# Nanobody design against Retinoblastoma-like protein 1

The target is Retinoblastoma-like protein 1 from Methylococcaceae, possibly a single domain of it.

Target sequence: METVGSSAQIIPFPDPKRWSAIAKIYIDYLTLGDPRAAFFYLEYQLTALNLKEVPTVLKREIEREYRKRGFRGPVYFGKPW

Starting nanobody, numbered sequentially along the chain: QVQLVESGGGLVQAGGSLRLSCAASGRTSSILFMGWFRQAQGKEREFVATINVRLGRTYYTNSVKGRFTISRDDATNTVYLQMNSLKPEDTAIYYCAAAVEGYRPSGSGLYPFDYWGQGTQVTVSS

Co-folded model of the target and the binder:
Amino acid sequence: METVGSSAQIIPFPDPKRWSAIAKIYIDYLTLGDPRAAFFYLEYQLTALNLKEVPTVLKREIEREYRKRGFRGPVYFGKPW
Amino acid sequence: QVQLVESGGGLVQAGGSLRLSCAASGRTSSILFMGWFRQAQGKEREFVATINVRLGRTYYTNSVKGRFTISRDDATNTVYLQMNSLKPEDTAIYYCAAAVEGYRPSGSGLYPFDYWGQGTQVTVSS
């Protein structure tokens, strides 16, 4: 039934290239800089997008970039302190 | 586009209290985060406390939890750091920092904070 949920459609997120760009910068901070800087960078991006949690599409992009750079294991998104 | 002016530093006895202020001016409506960092002599600058101005979330480094409180006065664009139960290891230059909407970090630098004050010295004597 489209009538009940039609106005509840999730507004599409920005260009897929934006997610890839965020993921690259996040992984730069995480692996080449300070993990605390990575955490705050991610919270900055969520706040700018008016999101409370890391969306699944962004988690997937981050994990893909992490593995592309040769790292293994799960990515931890919580506070690194 | 954003200027930060710190005040409130000084010399205080261990166990005492001090309140730091950071007044923001310029394009303050673009600020998403404000925070305090500190740098002790011979050490790298470290995160102390941050506040997300949209969500109201606050974060503290573990060594200051329960002793320091970050708060913000939206009407004056001023952020405060109330520091209680001060210890000699809290001695440092304290820096106010802000992260603004529309920033595109290059992947250099340690944090997404673009604007920094000049710092205020806090010295805690034993």
């Amino acid at each position: 039934m489209e009538t009940v949920g039609s106005s509840a459609q999730i507004i599409p997120f920005p260009d897929p290239k934006r997610w890839s760009a965020i993921a690259k910068i996040y992984i730069d901070y995480l692996t080449l800089g300070d993990p605390r800087a990575a955490f705050f960078y991610l919270e900055y991006q969520l706040t700018a997008l008016n999101l409370k949690e890391v969306p699944t599409v962004l988690k997937r992009e981050i994990e893909r970039e992490y593995r592309k750079r040769g790292f293994r294991g799960p990515v931890y998104f919580g506070k690194p302190w | 586009q954003v200027q930060l002016v710190e005040s409130g530093g000084g010399l205080v006895q261990a166990g005492g209290s001090l309140r730091l202020s950071c007044a923001a001016s310029g394009r303050t409506s673009s600020i998403l985060f404000m925070g305090w960092f500190r740098q002790a002599q011979g050490k790298e600058r470290e995160f102390v406390a941050t506040i997300n101005v949209r969500l109201g979330r606050t974060y503290y480094t573990n060594s200051v939890k329960g002793r320091f409180t970050i708060s913000r006065d939206d009407a004056t664009n001023t952020v405060y750091l109330q520091m209680n139960s001060l210890k000699p290891e809290d001695t440092a230059i304290y820096y106010c920092a802000a992260a603004v909407e529309g920033y595109r970090p290059s992947g250099s630098g340690l944090y997404p904070f673009d604007y920094w004050g000049q710092g205020t010295q806090v010295t805690v004597s034993s």

All structures here are computed, and every gain or loss in binding is a prediction, not a measurement.

## Round 1: Y to W at position 111

The nanobody's Y111, in CDR3, hydrogen bonds to the target's D34 and R36 and rests against R36, A37 and F40. Replacing it with W is expected to help a great deal, and the variant becomes the running best.

W111 gives up both hydrogen bonds but lies against all four target residues, while neighboring P112 picks up the target's Y29 and A37. The broader ring probably covers this patch well enough to outweigh the lost bonds.

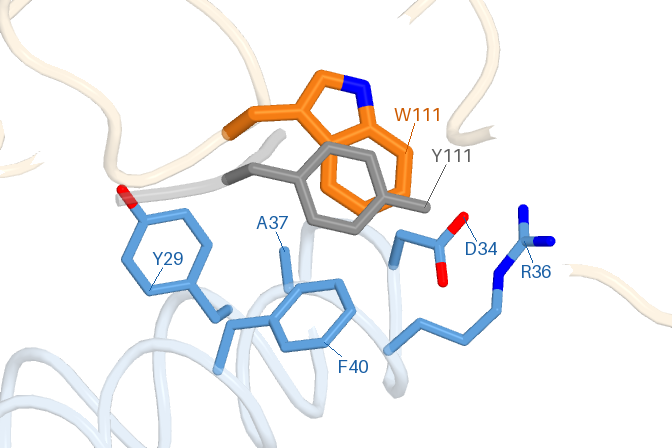
Y to W at position 111 near the target's D34, R36, A37 and F40, with the old side chain gray, the new one orange and target residues blue. Here and below, any dashes link polar atoms that lie close in one sampled model; the text counts only contacts that most of the models share.

## Round 2: G to L at position 102, W to Y at position 111

In CDR3, G102 makes a backbone hydrogen bond to the target's Y44, and W111 covers D34, R36, A37 and F40. Together, these replacements are predicted to be very harmful, so the running best stays.

The model finds no reliable placement for this variant. Undoing the previous gain plausibly contributes, but the two effects cannot be separated.

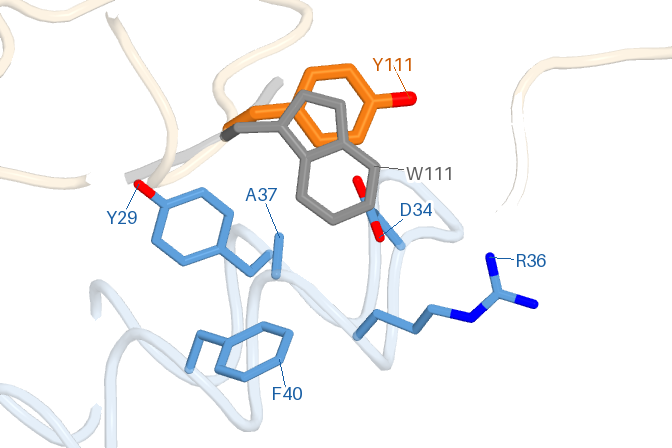
W to Y at position 111, with the target's Y29, D34, R36, A37 and F40.

## Round 3: G to Y at position 102

This time G102, with its backbone bond to the target's Y44, changes alone. The replacement is predicted to be strongly deleterious and is dropped.

Y102 keeps that bond and adds no contact, while the nanobody's T50 loses the target's F40. The loop may need glycine's small size or flexibility, which would also fit the leucine result.

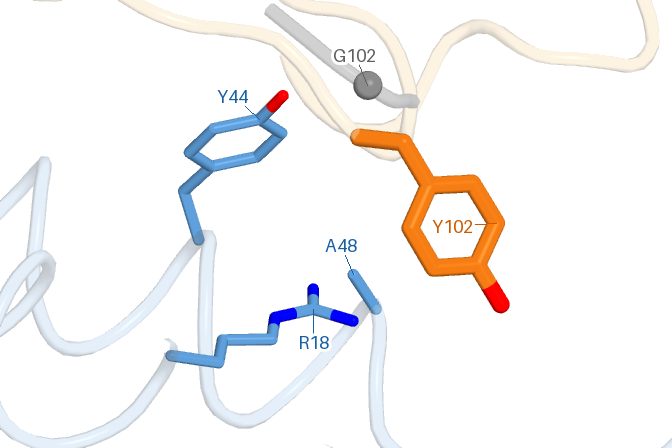
G to Y at position 102, with the target's R18, Y44 and A48.

## Round 4: Y to H at position 59, F to Y at position 113

Y59 in CDR2 touches the target's F39, F40, E43, K79 and W81, and hydrogen bonds to E43. F113 in CDR3 has no consistent target contact. The pair is predicted to be beneficial, and both join the running best.

H59 keeps the E43 bond and sits against the other four residues, while Y113 still makes no lasting contact. Elsewhere, the nanobody's F33 gains the target's T47, and its N52 loses a bond to E43. A compact polar ring may suit the mix of aromatic and charged neighbors at 59, but neither replacement can take sole credit.

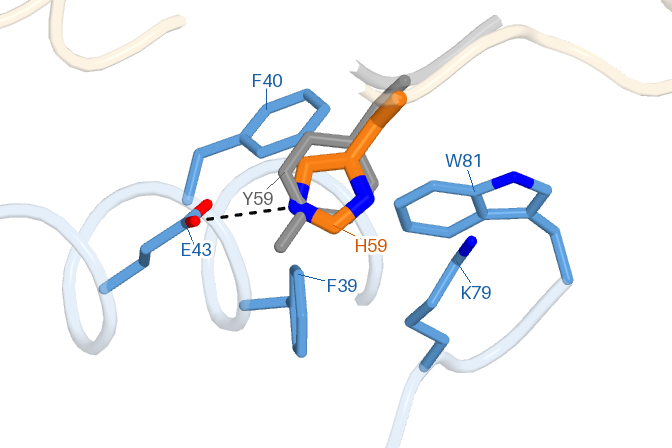
Y to H at position 59, with the target's F39, F40, E43, K79 and W81.

## Round 5: S to K at position 106

S106 in CDR3 only grazes the target's Y29. A lysine here is expected to hurt badly, and the serine stays.

K106 finds no stable partner, and the nanobody's framework residue F47 loses the target's R36. These small changes do little to explain so large a setback.

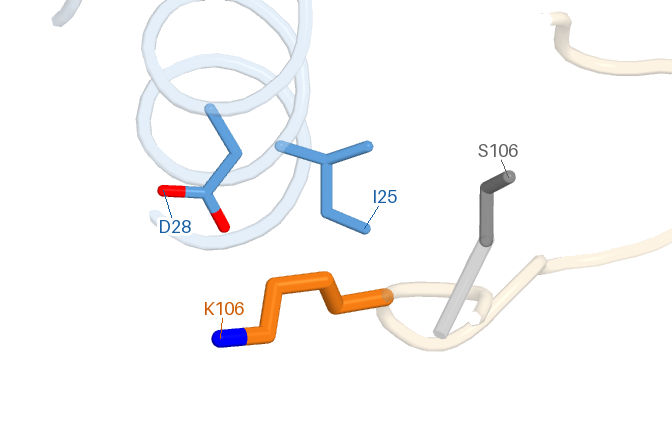
S to K at position 106, with the target's I25 and D28 and the earlier nanobody overlaid on the new pose.

## Round 6: Y to S at position 103, W to F at position 111

In the running best, Y103 of CDR3 leans on the target's I25, and W111 covers the patch around R36. The prediction for this pair is strongly deleterious, and neither is kept.

S103 lies against the target's Y44 and bonds to it through the backbone. F111 leaves the tryptophan's patch altogether for Y29 and Y41. Uncovering that patch is a likely cost, though the serine may share the blame.

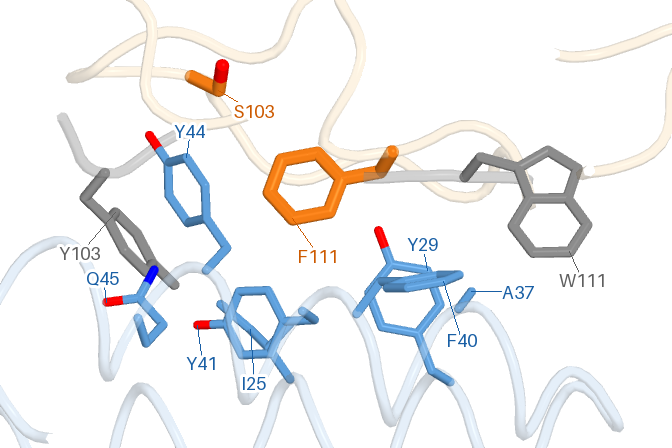
Y to S at position 103 and W to F at position 111, with target residues including I25, Y29, F40, Y41 and Y44.

## Round 7: F to G at position 33, Y to V at position 103

F33 in CDR1 presses against the target's E43, Y44 and T47, while Y103 touches I25. Shrinking both is predicted to be helpful, giving a new running best.

G33 only brushes the target's Y44, and V103 has no persistent contact. The nanobody's V100 also loses its backbone bond to Y44. However, Y113 now rests against Y44 and hydrogen bonds to it, and N52 regains its bond to E43. Removing bulk may let these groups settle closer, although the replacements are not tested separately.

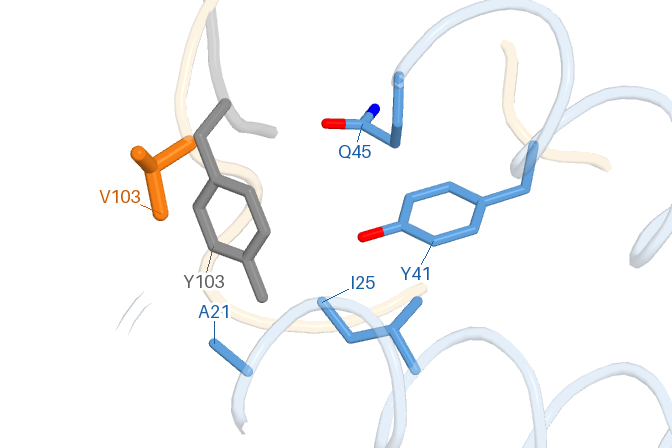
Y to V at position 103, with the target's A21, I25, Y41 and Q45.

## Round 8: R to T at position 54

R54 in CDR2 lies against the target's T47. Threonine is expected to hurt considerably, leaving the running best unchanged.

T54 hardly reaches T47, and nearby N52 loses its bond to the target's E43. Arginine's long, flexible chain may both supply contact and steady the loop.

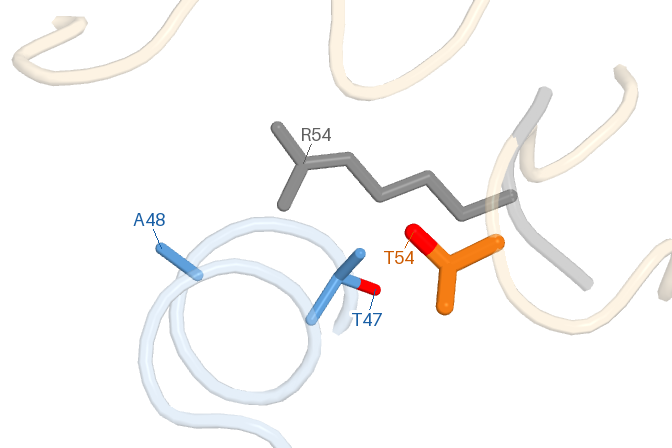
R to T at position 54, with the target's T47 and A48.

## Round 9: G to F at position 33, W to F at position 111

The nanobody's G33 skims the target's Y44, and W111 spans D34, R36, A37 and F40. Phenylalanine at both sites is predicted to be highly harmful and is not carried forward.

F33 recovers its old contacts, but the N52 bond to the target's E43 disappears. F111 again moves to Y29 and Y41. That repeated move suggests phenylalanine cannot hold the tryptophan's site, though both times it comes with another replacement.

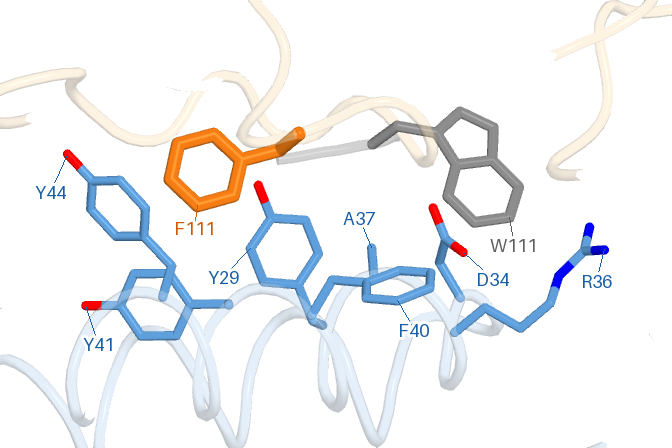
W to F at position 111, with target residues including Y29, R36, F40 and Y41.

## Round 10: W to P at position 111, Y to F at position 113

W111 covers its usual patch, and Y113 both touches and hydrogen bonds to the target's Y44. This combination is expected to hurt severely, so both residues stay as they are.

P111 reaches only the target's Y29, and P112 trades Y29 and A37 for Y44. F113 contacts F40 and Y44 but lacks the hydroxyl for a hydrogen bond. Losing the large ring, the bond or both could account for the result.

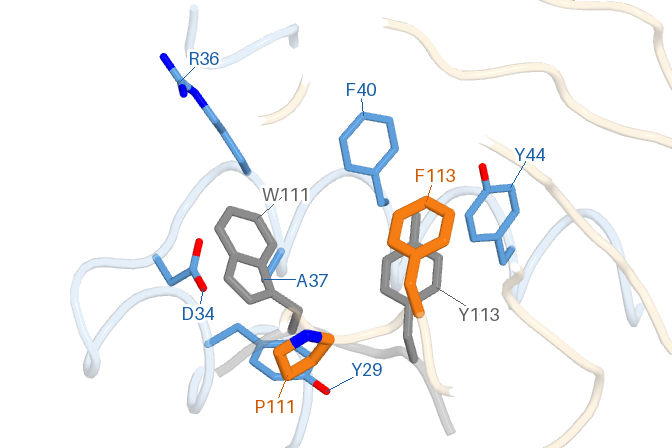
W to P at position 111 and Y to F at position 113, with target residues including Y29, R36, F40 and Y44.

## Round 11: R to Y at position 54

The nanobody's R54, resting on the target's T47, now becomes aromatic. The predicted effect is strongly deleterious, and arginine remains.

No dependable pose emerges. With both a small residue and a bulky ring faring poorly, arginine's flexible reach or charge may matter more than size alone.

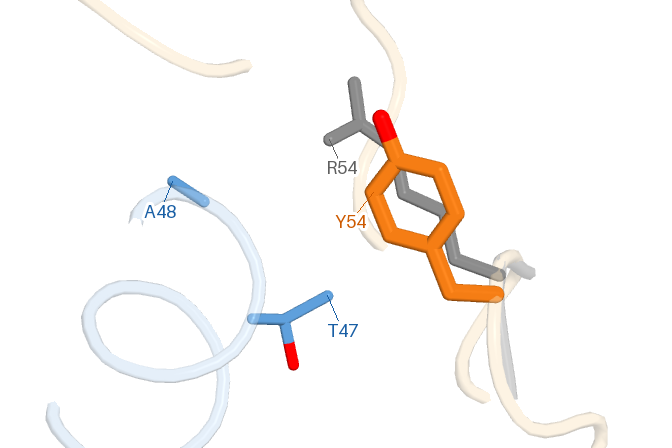
R to Y at position 54, with the target's T47 and A48 and the variant overlaid on the earlier pose.

## Round 12: R to T at position 57

R57 in CDR2 forms a salt bridge with the target's E43. Threonine is predicted to be harmful, though less so than the other setbacks, and is discarded.

Short and uncharged, T57 makes only glancing contact with E43. The nanobody's N52 also loses E43, and H59 loses the target's K79. The salt bridge probably helps organize the surrounding polar contacts.

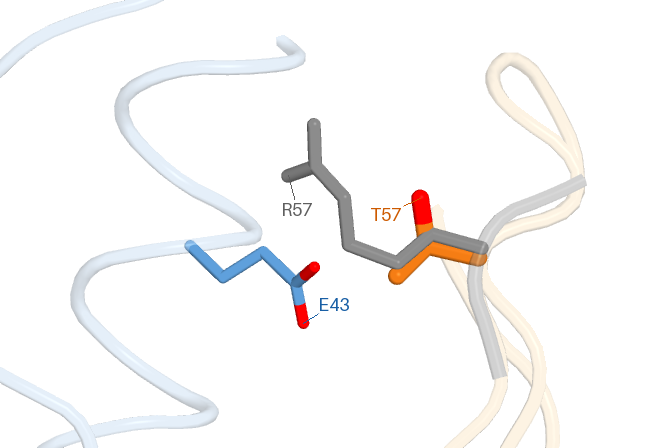
R to T at position 57, with the target's E43.

## Round 13: E to W at position 101

E101 in CDR3 sits against the target's A48. Tryptophan is expected to hurt substantially, and the running best holds.

The nanobody shifts position, W101 finds no steady partner, and R57 loses its salt bridge to the target's E43. The large ring may not fit beside A48 in the original pose.

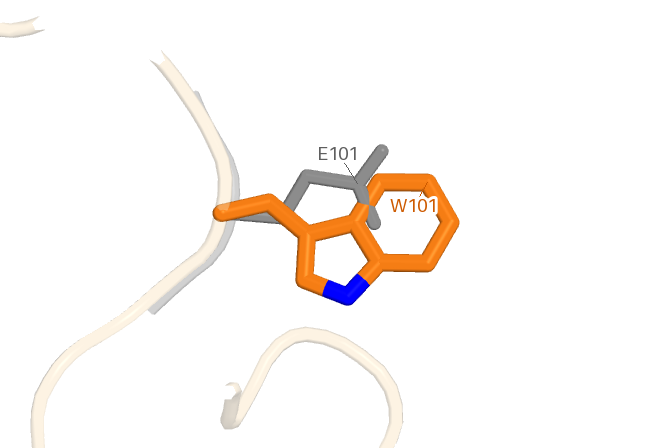
E to W at position 101, with the earlier nanobody overlaid on the new pose and no target residue near enough to draw.

## Round 14: N to S at position 52, G to L at position 109

N52 in CDR2 hydrogen bonds to the target's E43 and T47, whereas G109 in CDR3 has no regular contact. Changing both is predicted to be very harmful, and neither is adopted.

The pose moves, leaving S52 against the target's D34 and L109 without a partner. Serine may be too short to bridge E43 and T47, or leucine may distort CDR3.

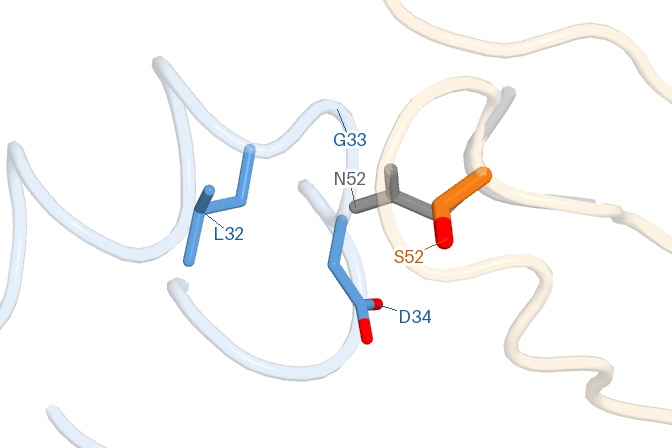
N to S at position 52, with the target's L32, G33 and D34 and the earlier nanobody overlaid on the new pose.

## Round 15: W to Y at position 111

W111, still covering the target's D34, R36, A37 and F40, returns to tyrosine with no other change. This is predicted to be strongly deleterious, so tryptophan stays.

Y111 touches R36, A37 and F40, but misses D34 and does not recover its original hydrogen bonds. Mirroring round 1, this isolates the preference for tryptophan, probably a matter of its larger surface.

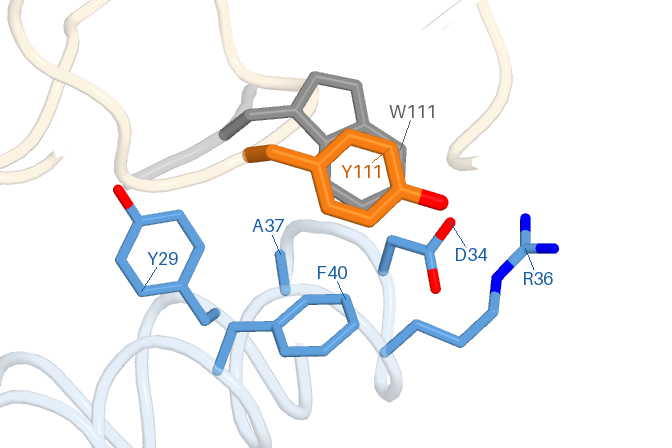
W to Y at position 111, with the target's Y29, D34, R36, A37 and F40.

## Round 16: L to S at position 32, L to E at position 110

The nanobody's L32, in CDR1, nestles against the target's Y44 and A48, while L110 in CDR3 lightly touches Y29 and A37. The two replacements are expected to hurt greatly and are set aside.

The model cannot place this variant with confidence. Both put polar groups beside largely nonpolar surfaces, so either could be responsible.

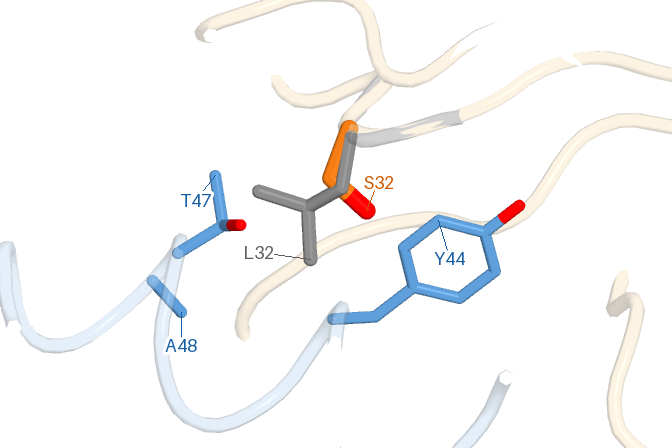
L to S at position 32, with the target's Y44, T47 and A48 and the variant overlaid on the earlier pose.

## The final design

The best design overall comes from round 7. It carries F to G at position 33, Y to H at position 59, Y to V at position 103, Y to W at position 111 and F to Y at position 113. It is predicted to bind far better than the starting nanobody, with a confidently modelled interface.

Final sequence: QVQLVESGGGLVQAGGSLRLSCAASGRTSSILGMGWFRQAQGKEREFVATINVRLGRTHYTNSVKGRFTISRDDATNTVYLQMNSLKPEDTAIYYCAAAVEGVRPSGSGLWPYDYWGQGTQVTVSS

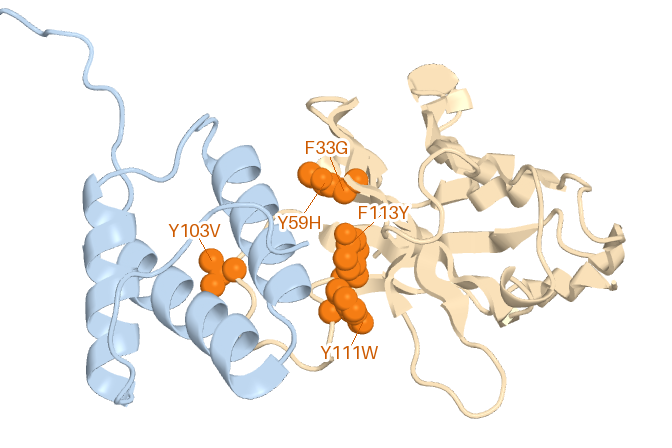
The final complex, with the target pale blue, the nanobody pale orange and side chains that differ from the start as orange spheres.

## What this target wants from a binder

The predictions favor broad ring contacts around the target's R36, A37 and F40. Tryptophan at nanobody position 111 is the best-supported choice, with P112 alongside and the framework's F47 against the target's R36, F40 and W81.

Around the target's E43 and T47, they favor polar CDR2 side chains: R57 for the salt bridge, N52 and H59 for hydrogen bonds, and a long R54 against T47. The target's Y44 is met by the nanobody's L32, A99 and hydrogen-bonding Y113. Smaller residues at 33 and 103 are favored as a pair, as are H59 and Y113.

The predictions argue against smaller rings at 111, bulk at 101 or 102, lysine at 106, threonine or tyrosine at 54, threonine at 57, and making both 32 and 110 polar.